The starting design was a 118-residue nanobody lying against the helices of a DUF4164 domain-containing protein from Rhodobacterales. All structures and binding outcomes here were predicted by computation, not measured.

Target: MSGQSRSIEAILKDRLEVTLQIAEANTTQLRLNQKASGMMVLDLKDERDGVADSAHEDEQARNDAARDANLNKITDLEKKLSALDEELETVITKER

Starting design: ELQLVESGGGLVQAGGSLTVSCAASGFTFGIFLMHWSRQAPGKERELVATITRGGYIYYADTVKGRFTISRDNAKNTLYLQMNSLKPEDTAMYYCAREERGPYFNLYWGQGTQVTVSG

Here is the predicted structure of the unmutated complex.
């Protein structure tokens, strides 16, 4: 079967879901960034008090990994959004 | 300050009409895509109506023929005229403005509640 263009409604439905996923992922990124800032304050306090605390270092590493993973998720979602916008423009142009 | 403020919601009886509006402030109306969406308690957010980058208007099948989207660029305001309202139209109504640049920017308002009784 040759490929047919999807309906505008089907494209827009998928597009709404992607934009909501981006919004959720952006909220997650903000939370992880705020957590990273808080751990920087704790590290400065430990250095001032002369305390080495590897639990903070381990949590920072986990949070940094989560931040990187979430940024990759956002990038992939934005690529999906761009593809949906290209598809939408193509269908709209044909239906003009 | 970038703001989108929805207004005009309220309680109406089934079969009635209501117009909700969305005023934009704090940015130019250089527009990519604007839309109305809605969300009822316990349900997924649903696209209602959109004005695309090329100026095309699209309506979800559930509201086609009953709702009309429009905008007034001089007032930076987006409208949704809702006629023949049904209890199923009860939801929080959100307007959104999207911008595309190096990354996606999405602006949402706080929403305006529309409640259709009967």
């Amino acid at each position: 079967m040759s490929g047919q263009s999807r309906s505008i409604e089907a494209i827009l439905k998928d597009r709404l879901e992607v934009t909501l996923q981006i919004a959720e992922a952006n909220t997650t990124q903000l939370r992880l960034n705020q957590k990273a800032s808080g751990m920087m304050v704790l590290d400065l306090k430990d250095e001032r008090d002369g305390v080495a605390d590897s639990a903070h270092e381990d949590e920072q590493a986990r949070n940094d990994a989560a931040r990187d993973a979430n940024l990759n998720k956002i990038t992939d979602l934005e690529k999906k959004l761009s593809a949906l916008d290209e598809e939408l423009e193509t269908v709209i142009t044909k239906e003009r | 300050e970038l703001q989108l403020v929805e207004s005009g919601g309220g309680l109406v009886q089934a079969g009635g009409s209501l117009t909700v509006s969305c005023a934009a402030s704090g940015f130019t109306f250089g527009i990519f895509l604007m839309h109305w969406s809605r969300q009822a308690p316990g349900k997924e957010r649903e696209l209602v109506a959109t004005i695309t980058r090329g100026g095309y208007i699209y309506y979800a099948d559930t509201v086609k023929g009953r709702f009309t989207i429009s905008r007034d660029n001089a007032k930076n305001t987006l409208y949704l005229q809702m006629n023949s309202l049904k209890p199923e139209d009860t939801a929080m109504y959100y307007c959104a403005r999207e911008e595309r640049g190096p990354y996606f920017n999405l602006y949402w308002g706080q929403g305006t509640q529309v409640t259709v009784s009967g």

With each chain numbered sequentially, the binder's CDR2 met target Glu9, Leu12 and Ile92, and its framework covered target Leu12 and Leu20. In CDR3, Glu98 and Arg100 formed salt bridges with target Arg15 and Asp85, while Phe104 lay among target Thr19, Ile22, Glu78 and Leu81. Each mutant was made from the best binder so far, called the template.

## Mutant 1

Phenylalanine in place of Leu33 was predicted to be neutral for binding. The ring brought this CDR1 position into fuller contact with target Arg15, without evident benefit, and the template stayed unchanged.

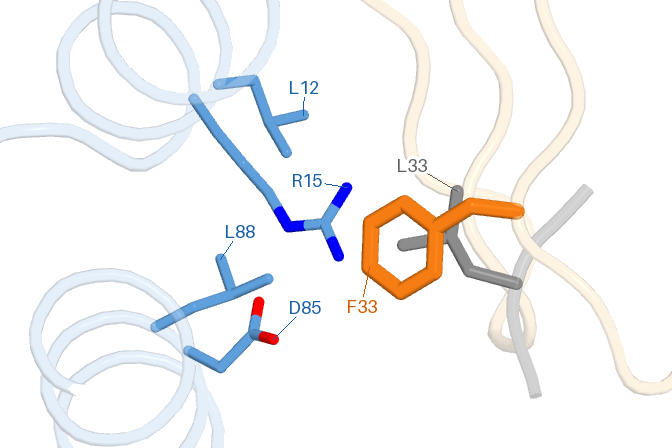
Leu33 (gray) to phenylalanine (orange), with target Arg15 and Leu88 (blue). Only one of the repeated predictions is pictured each time, with dashes for its possible hydrogen bonds; only those that persist from model to model count as bonds in the text.

## Mutant 2

I'd call valine in place of Tyr58 a predicted winner by a wide margin, and it became the template. This CDR2 position gave up a hydrogen bond to target Glu9 and settled against Leu12, Lys13 and Leu16, while binder Asp61 gained a salt bridge to target Lys13. A compact hydrophobic group probably suited this leucine-rich surface better.

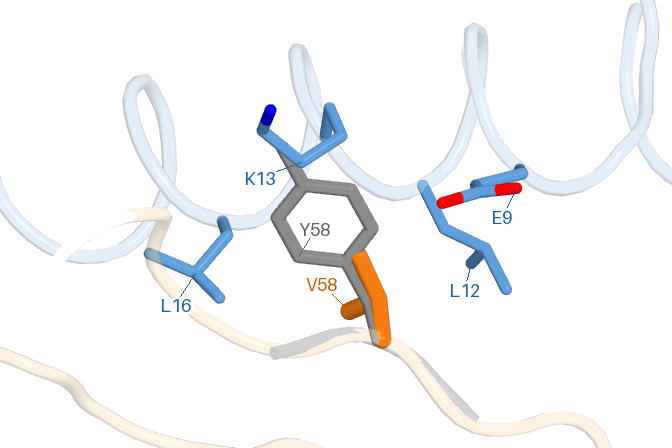
Tyr58 to valine, with target Glu9, Leu12, Lys13 and Leu16, the old binder overlaid on the new pose.

## Mutant 3

Aspartate in place of Tyr56 was classed as reducing predicted affinity. CDR2 traded contact with target Ile8 and Ile92 for a salt bridge to Arg96, and the pose shifted. The charge pair apparently could not replace the hydrophobic cover.

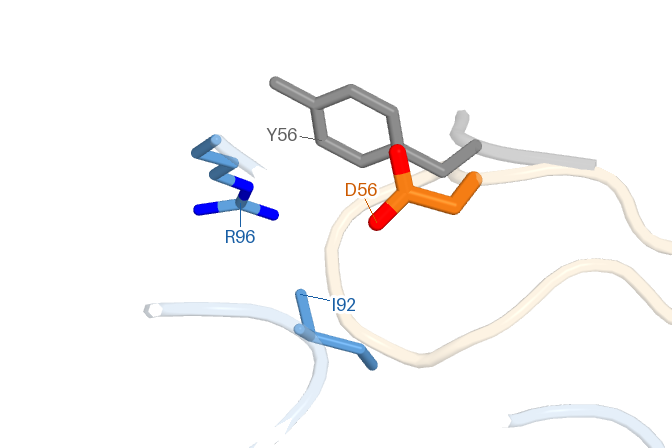
Tyr56 to aspartate, with target Ile92 and Arg96, the old binder overlaid on the new pose.

## Mutant 4

Swapped into the template, phenylalanine in place of Leu33 and proline in place of Arg53 boosted predicted binding, and both were kept. Phe33 leaned on target Arg15, while position 53 in CDR2 had no lasting target contact before or after. Since Phe33 alone had been neutral on the starting design, proline may have helped, perhaps by stiffening the loop.

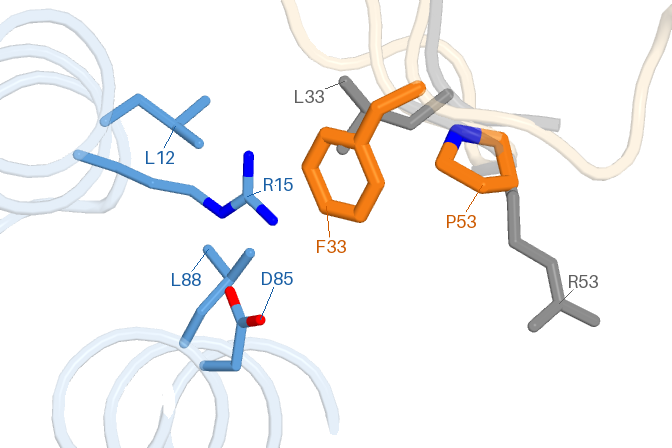
Leu33 to phenylalanine and Arg53 to proline, with target Arg15 and Leu88.

## Mutant 5

Tryptophan in place of Arg100 was computed to be neutral and was not kept. It sacrificed the salt bridge to target Asp85, but removed a like charge near Arg15 and reached Glu78 and Leu81. These effects plausibly cancelled.

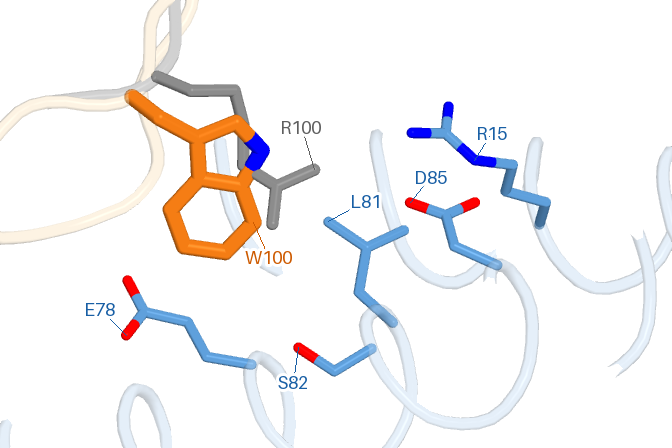
Arg100 to tryptophan, with target Arg15, Glu78, Leu81 and Asp85.

## Mutant 6

I'd call threonine in place of Ile57, with histidine in place of Phe104, a predicted winner, and both entered the template. Position 57 only grazed target Leu12 either way. His104 left target Thr19 and Ile22 but added a side-chain hydrogen bond to Glu78, which phenylalanine cannot make. Binder Tyr103 also reached that glutamate, and Asn105 hydrogen-bonded to target Asn26. This polar network may explain the gain, though neither substitution was tested alone.

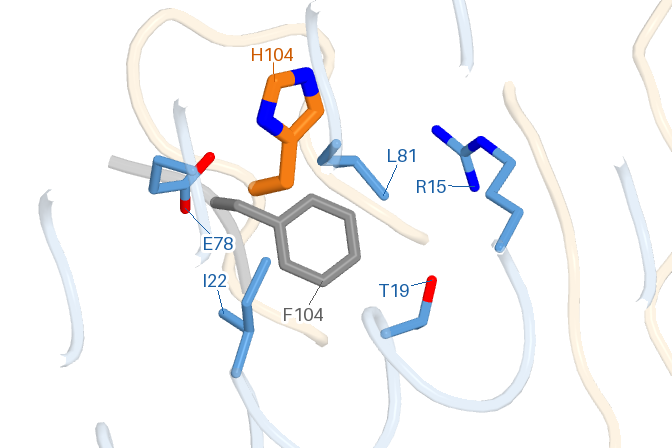
Phe104 to histidine, with target Thr19, Ile22, Glu78 and Leu81.

## Mutant 7

Methionine in place of Val58, with asparagine in place of His104, was classed as sharply reducing predicted affinity. Met58 lost target Leu16, and the shorter Asn104 lost target Leu81 and both hydrogen bonds to Glu78. Either substitution could have been responsible.

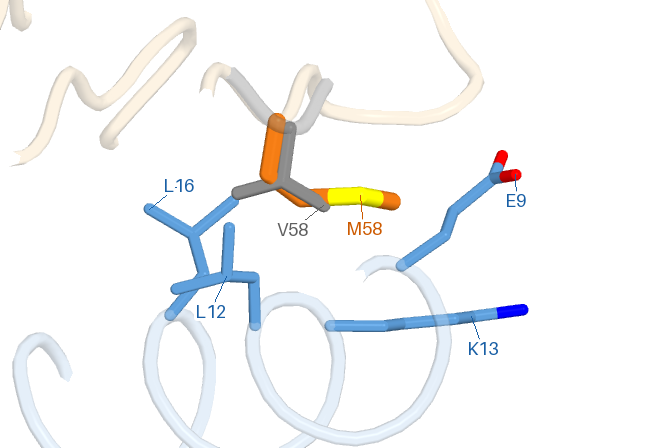
Val58 to methionine, with target Leu12, Lys13 and Leu16.

## Mutant 8

Swapped into the template, histidine in place of Leu106 greatly impaired modelled binding. The CDR3 leucine had rested on target Thr19 and Ala23, whereas histidine hardly reached Thr19, and binder His104 lost its hydrogen bonds to target Glu78. A polar ring seemed ill suited to this small, largely nonpolar patch.

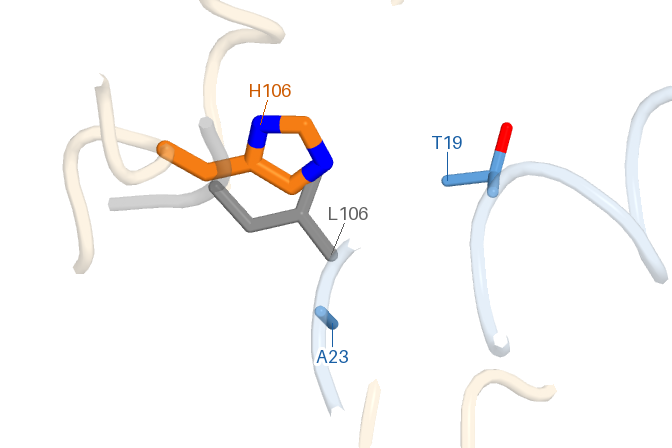
Leu106 to histidine, with target Thr19 and Ala23.

## Mutant 9

Histidine in place of Glu98, with alanine in place of Asn105, was highly unfavorable for predicted binding. The binder could not be placed reliably, so its new contacts were unknown. Removing the CDR3 partners of both target Arg15 and Asn26 was a likely cause.

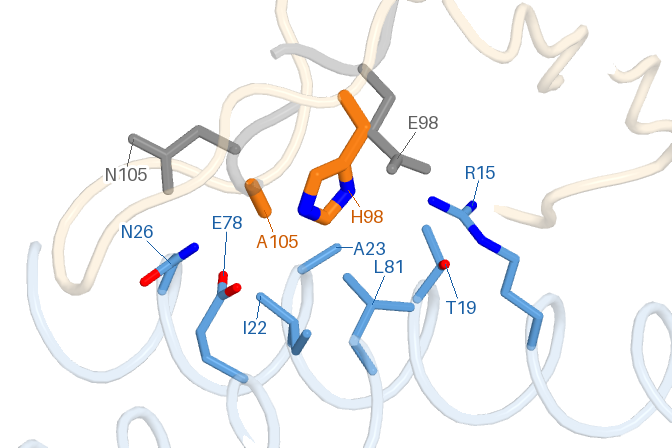
Glu98 to histidine and Asn105 to alanine, with target Arg15 and Asn26.

## Mutant 10

I'd call leucine in place of Val58, with tyrosine in place of Leu106, a heavy loser for predicted binding. Leu58 kept valine's partners, but binder Asp61 lost its salt bridge to target Lys13. Tyr106 hydrogen-bonded to target Thr19 while leaving Ala23. Extra bulk at either site may have spoiled the fit.

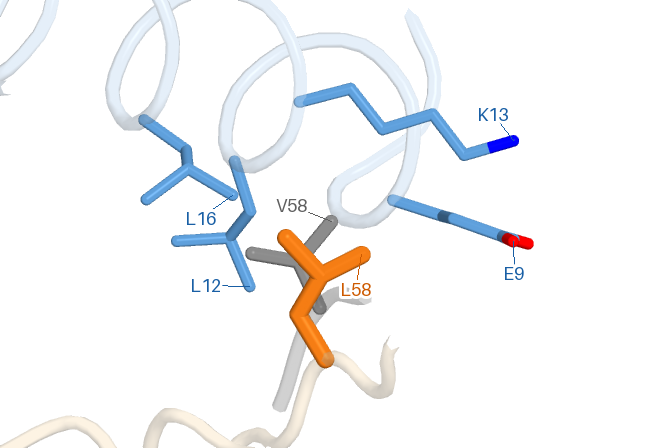
Val58 to leucine, with target Leu12, Lys13 and Leu16.

## Mutant 11

Phenylalanine in place of both Val58 and His104 was classed as strongly reducing computed affinity. Both rings touched more of the target, yet the salt bridge to its Lys13 and the side-chain hydrogen bonds to its Glu78 and Asn26 disappeared. Broader contact apparently did not repay those polar losses.

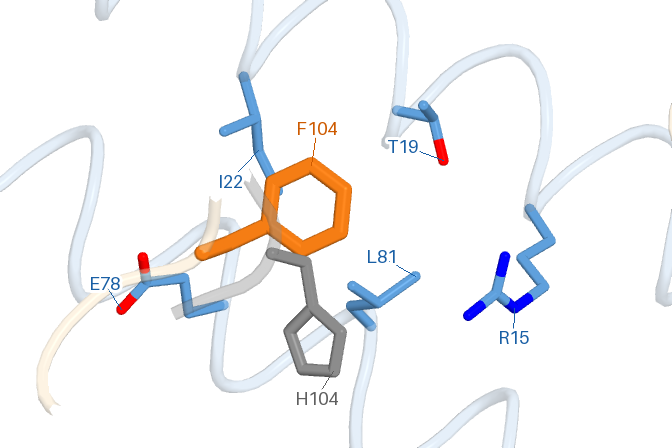
His104 to phenylalanine, with target Thr19, Ile22, Glu78 and Leu81.

## Mutant 12

In the template, arginine in place of Tyr56 and phenylalanine in place of Leu106 severely impaired predicted binding. Arg56 kept target Ile8 but lost Ile92, while Phe106 retained leucine's partners. A charge beside the isoleucines may have been costly, although the larger ring could also have contributed.

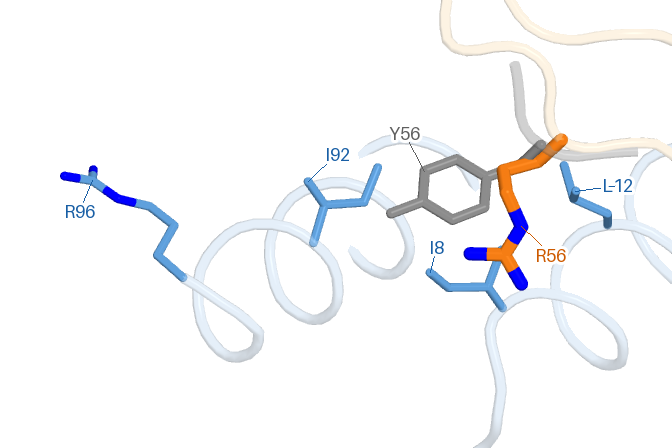
Tyr56 to arginine, with target Ile8, Ile92 and Arg96.

## Mutant 13

Alanine in place of Phe33, with tryptophan in place of Val58, was very unfavorable for modelled binding, and no dependable pose emerged. Alanine removed the ring beside target Arg15, and tryptophan may have been too large for valine's site.

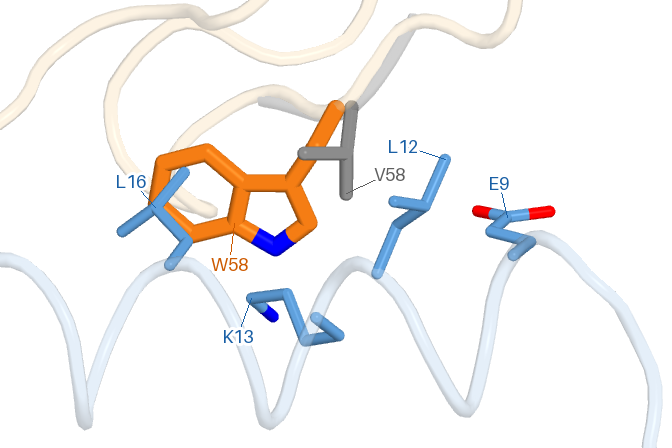
Val58 to tryptophan, overlaid on the template's pose, with target Leu12, Lys13 and Leu16.

## Mutant 14

I'd call asparagine in place of His35, with methionine in place of Thr52, a predicted loser by a long way. In the template, His35 of CDR1 skimmed target Arg15 and Thr19, and Thr52 of CDR2 sat against target Leu12. The mutant's placement was too uncertain for contacts to explain the loss.

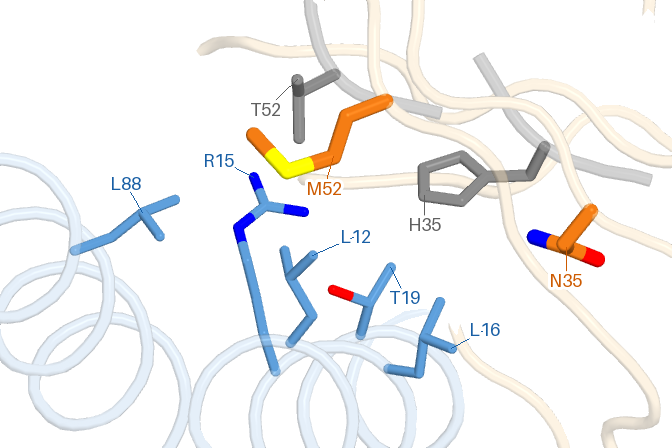
His35 to asparagine and Thr52 to methionine, with target Leu12, Arg15 and Thr19.

## Mutant 15

Lysine in place of both Pro102 and Tyr103 was classed as neutral for predicted affinity and was not kept. Both CDR3 lysines merely brushed target Glu78. Attraction to that acid perhaps offset the lost tyrosine contact.

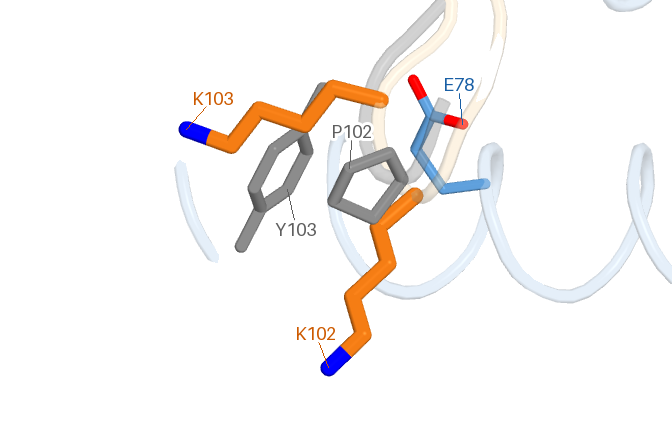
Pro102 and Tyr103 to lysine, with target Glu78.

## Mutant 16

Swapped into the template, tryptophan in place of both Phe33 and Glu98 greatly impaired expected binding, leaving the pose unresolved. Both original residues had engaged target Arg15, so the cause may have been the missing negative charge, crowding by two large rings, or both.

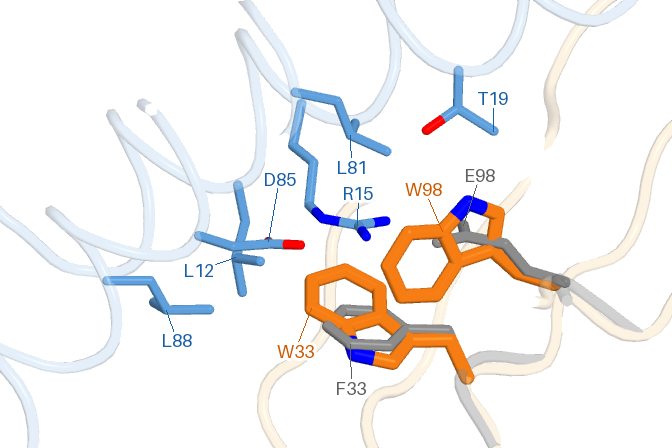
Phe33 and Glu98 to tryptophan, overlaid on the template's pose, with target Arg15.

## Mutant 17

Glycine in place of Tyr103 was unfavorable for predicted binding. A backbone hydrogen bond replaced the ring's contact with target Glu78, but binder His104 lost its hold on that residue. Glycine's flexibility may have loosened the loop.

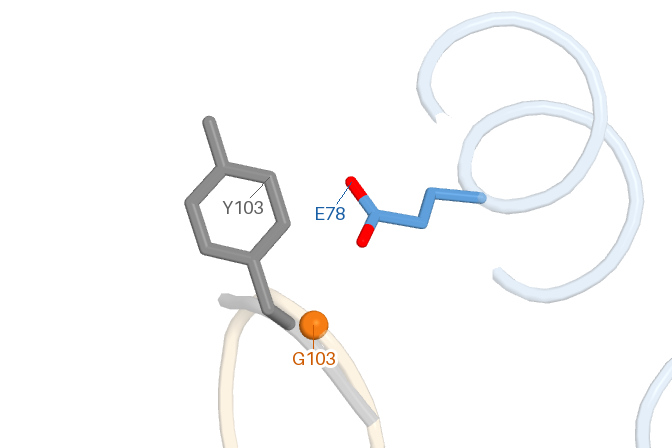
Tyr103 to glycine, with target Glu78.

## Mutant 18

I'd call tyrosine in place of His35, with asparagine in place of Tyr103, a major loser for computed binding. Tyr35 hydrogen-bonded to target Arg15 and met Leu16 and Thr19. However, Asn103 scarcely reached target Glu78, and binder Leu106 lost target Ala23, suggesting that a weakened CDR3 fit outweighed the gains.

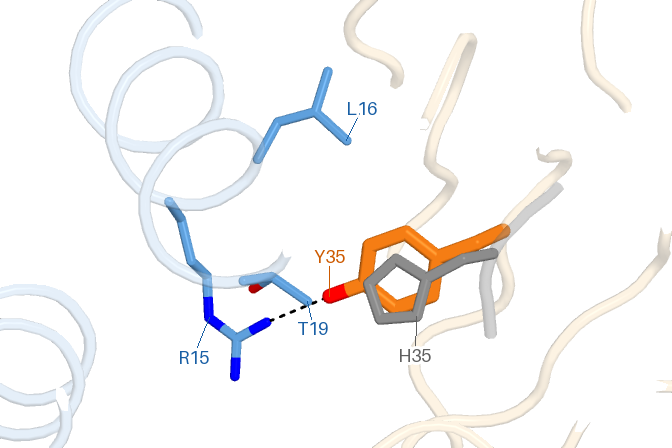
His35 to tyrosine, with target Arg15, Leu16 and Thr19.

## Mutant 19

Lysine in place of Leu106 was classed as sharply reducing predicted affinity. It left target Thr19 and Ala23 without finding a stable partner, and binder Tyr103 and His104 also lost contacts. As with histidine here, removing a hydrophobic support seemed to unsettle the loop.

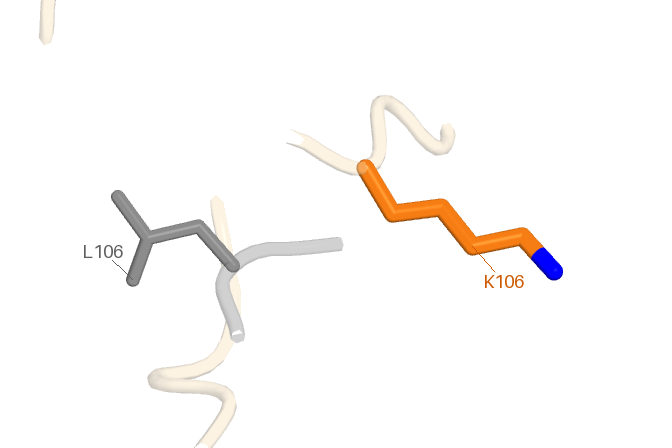
Leu106 to lysine, the old binder overlaid on the new pose.

## What the predictions favored

The best design was mutant 6, carrying Phe33, Pro53, Thr57, Val58 and His104. It was predicted to bind far better than the start, with a confidently modelled interface.

Final design: ELQLVESGGGLVQAGGSLTVSCAASGFTFGIFFMHWSRQAPGKERELVATITPGGYTVYADTVKGRFTISRDNAKNTLYLQMNSLKPEDTAMYYCAREERGPYHNLYWGQGTQVTVSG

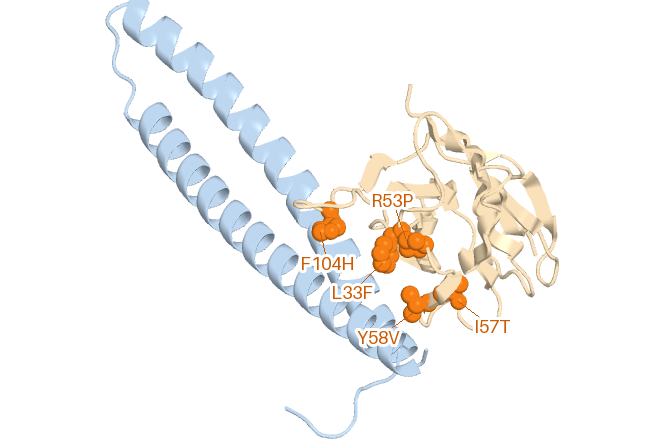
The final complex, with the target pale blue, the binder pale orange and the substituted side chains as orange spheres.

The predictions favored well-fitted hydrophobic side chains along the target's helices: compact Val58 against target Leu12, Lys13 and Leu16, aromatic Tyr56 across target Ile8 and Ile92, and Leu106 on target Thr19 and Ala23. Framework Leu47 added cover over target Leu16 and Leu20.

Around these lay matched polar partners. Binder Glu98 paired with target Arg15, which binder Phe33 also flanked, and framework Asp61 and Lys64 paired with target Lys13 and Glu9. His104 and Asn105 hydrogen-bonded to target Glu78 and Asn26. Binder positions 100, 102 and 103 tolerated some change.

The predictions argued against aspartate at binder position 56, glycine at 103, and histidine or lysine at 106. Enlarging Val58 or replacing Glu98 or His104 also fared badly, though always alongside a second substitution. Overall, they favored preserving the snug hydrophobic fit and its surrounding polar bonds over adding bulk for extra contact.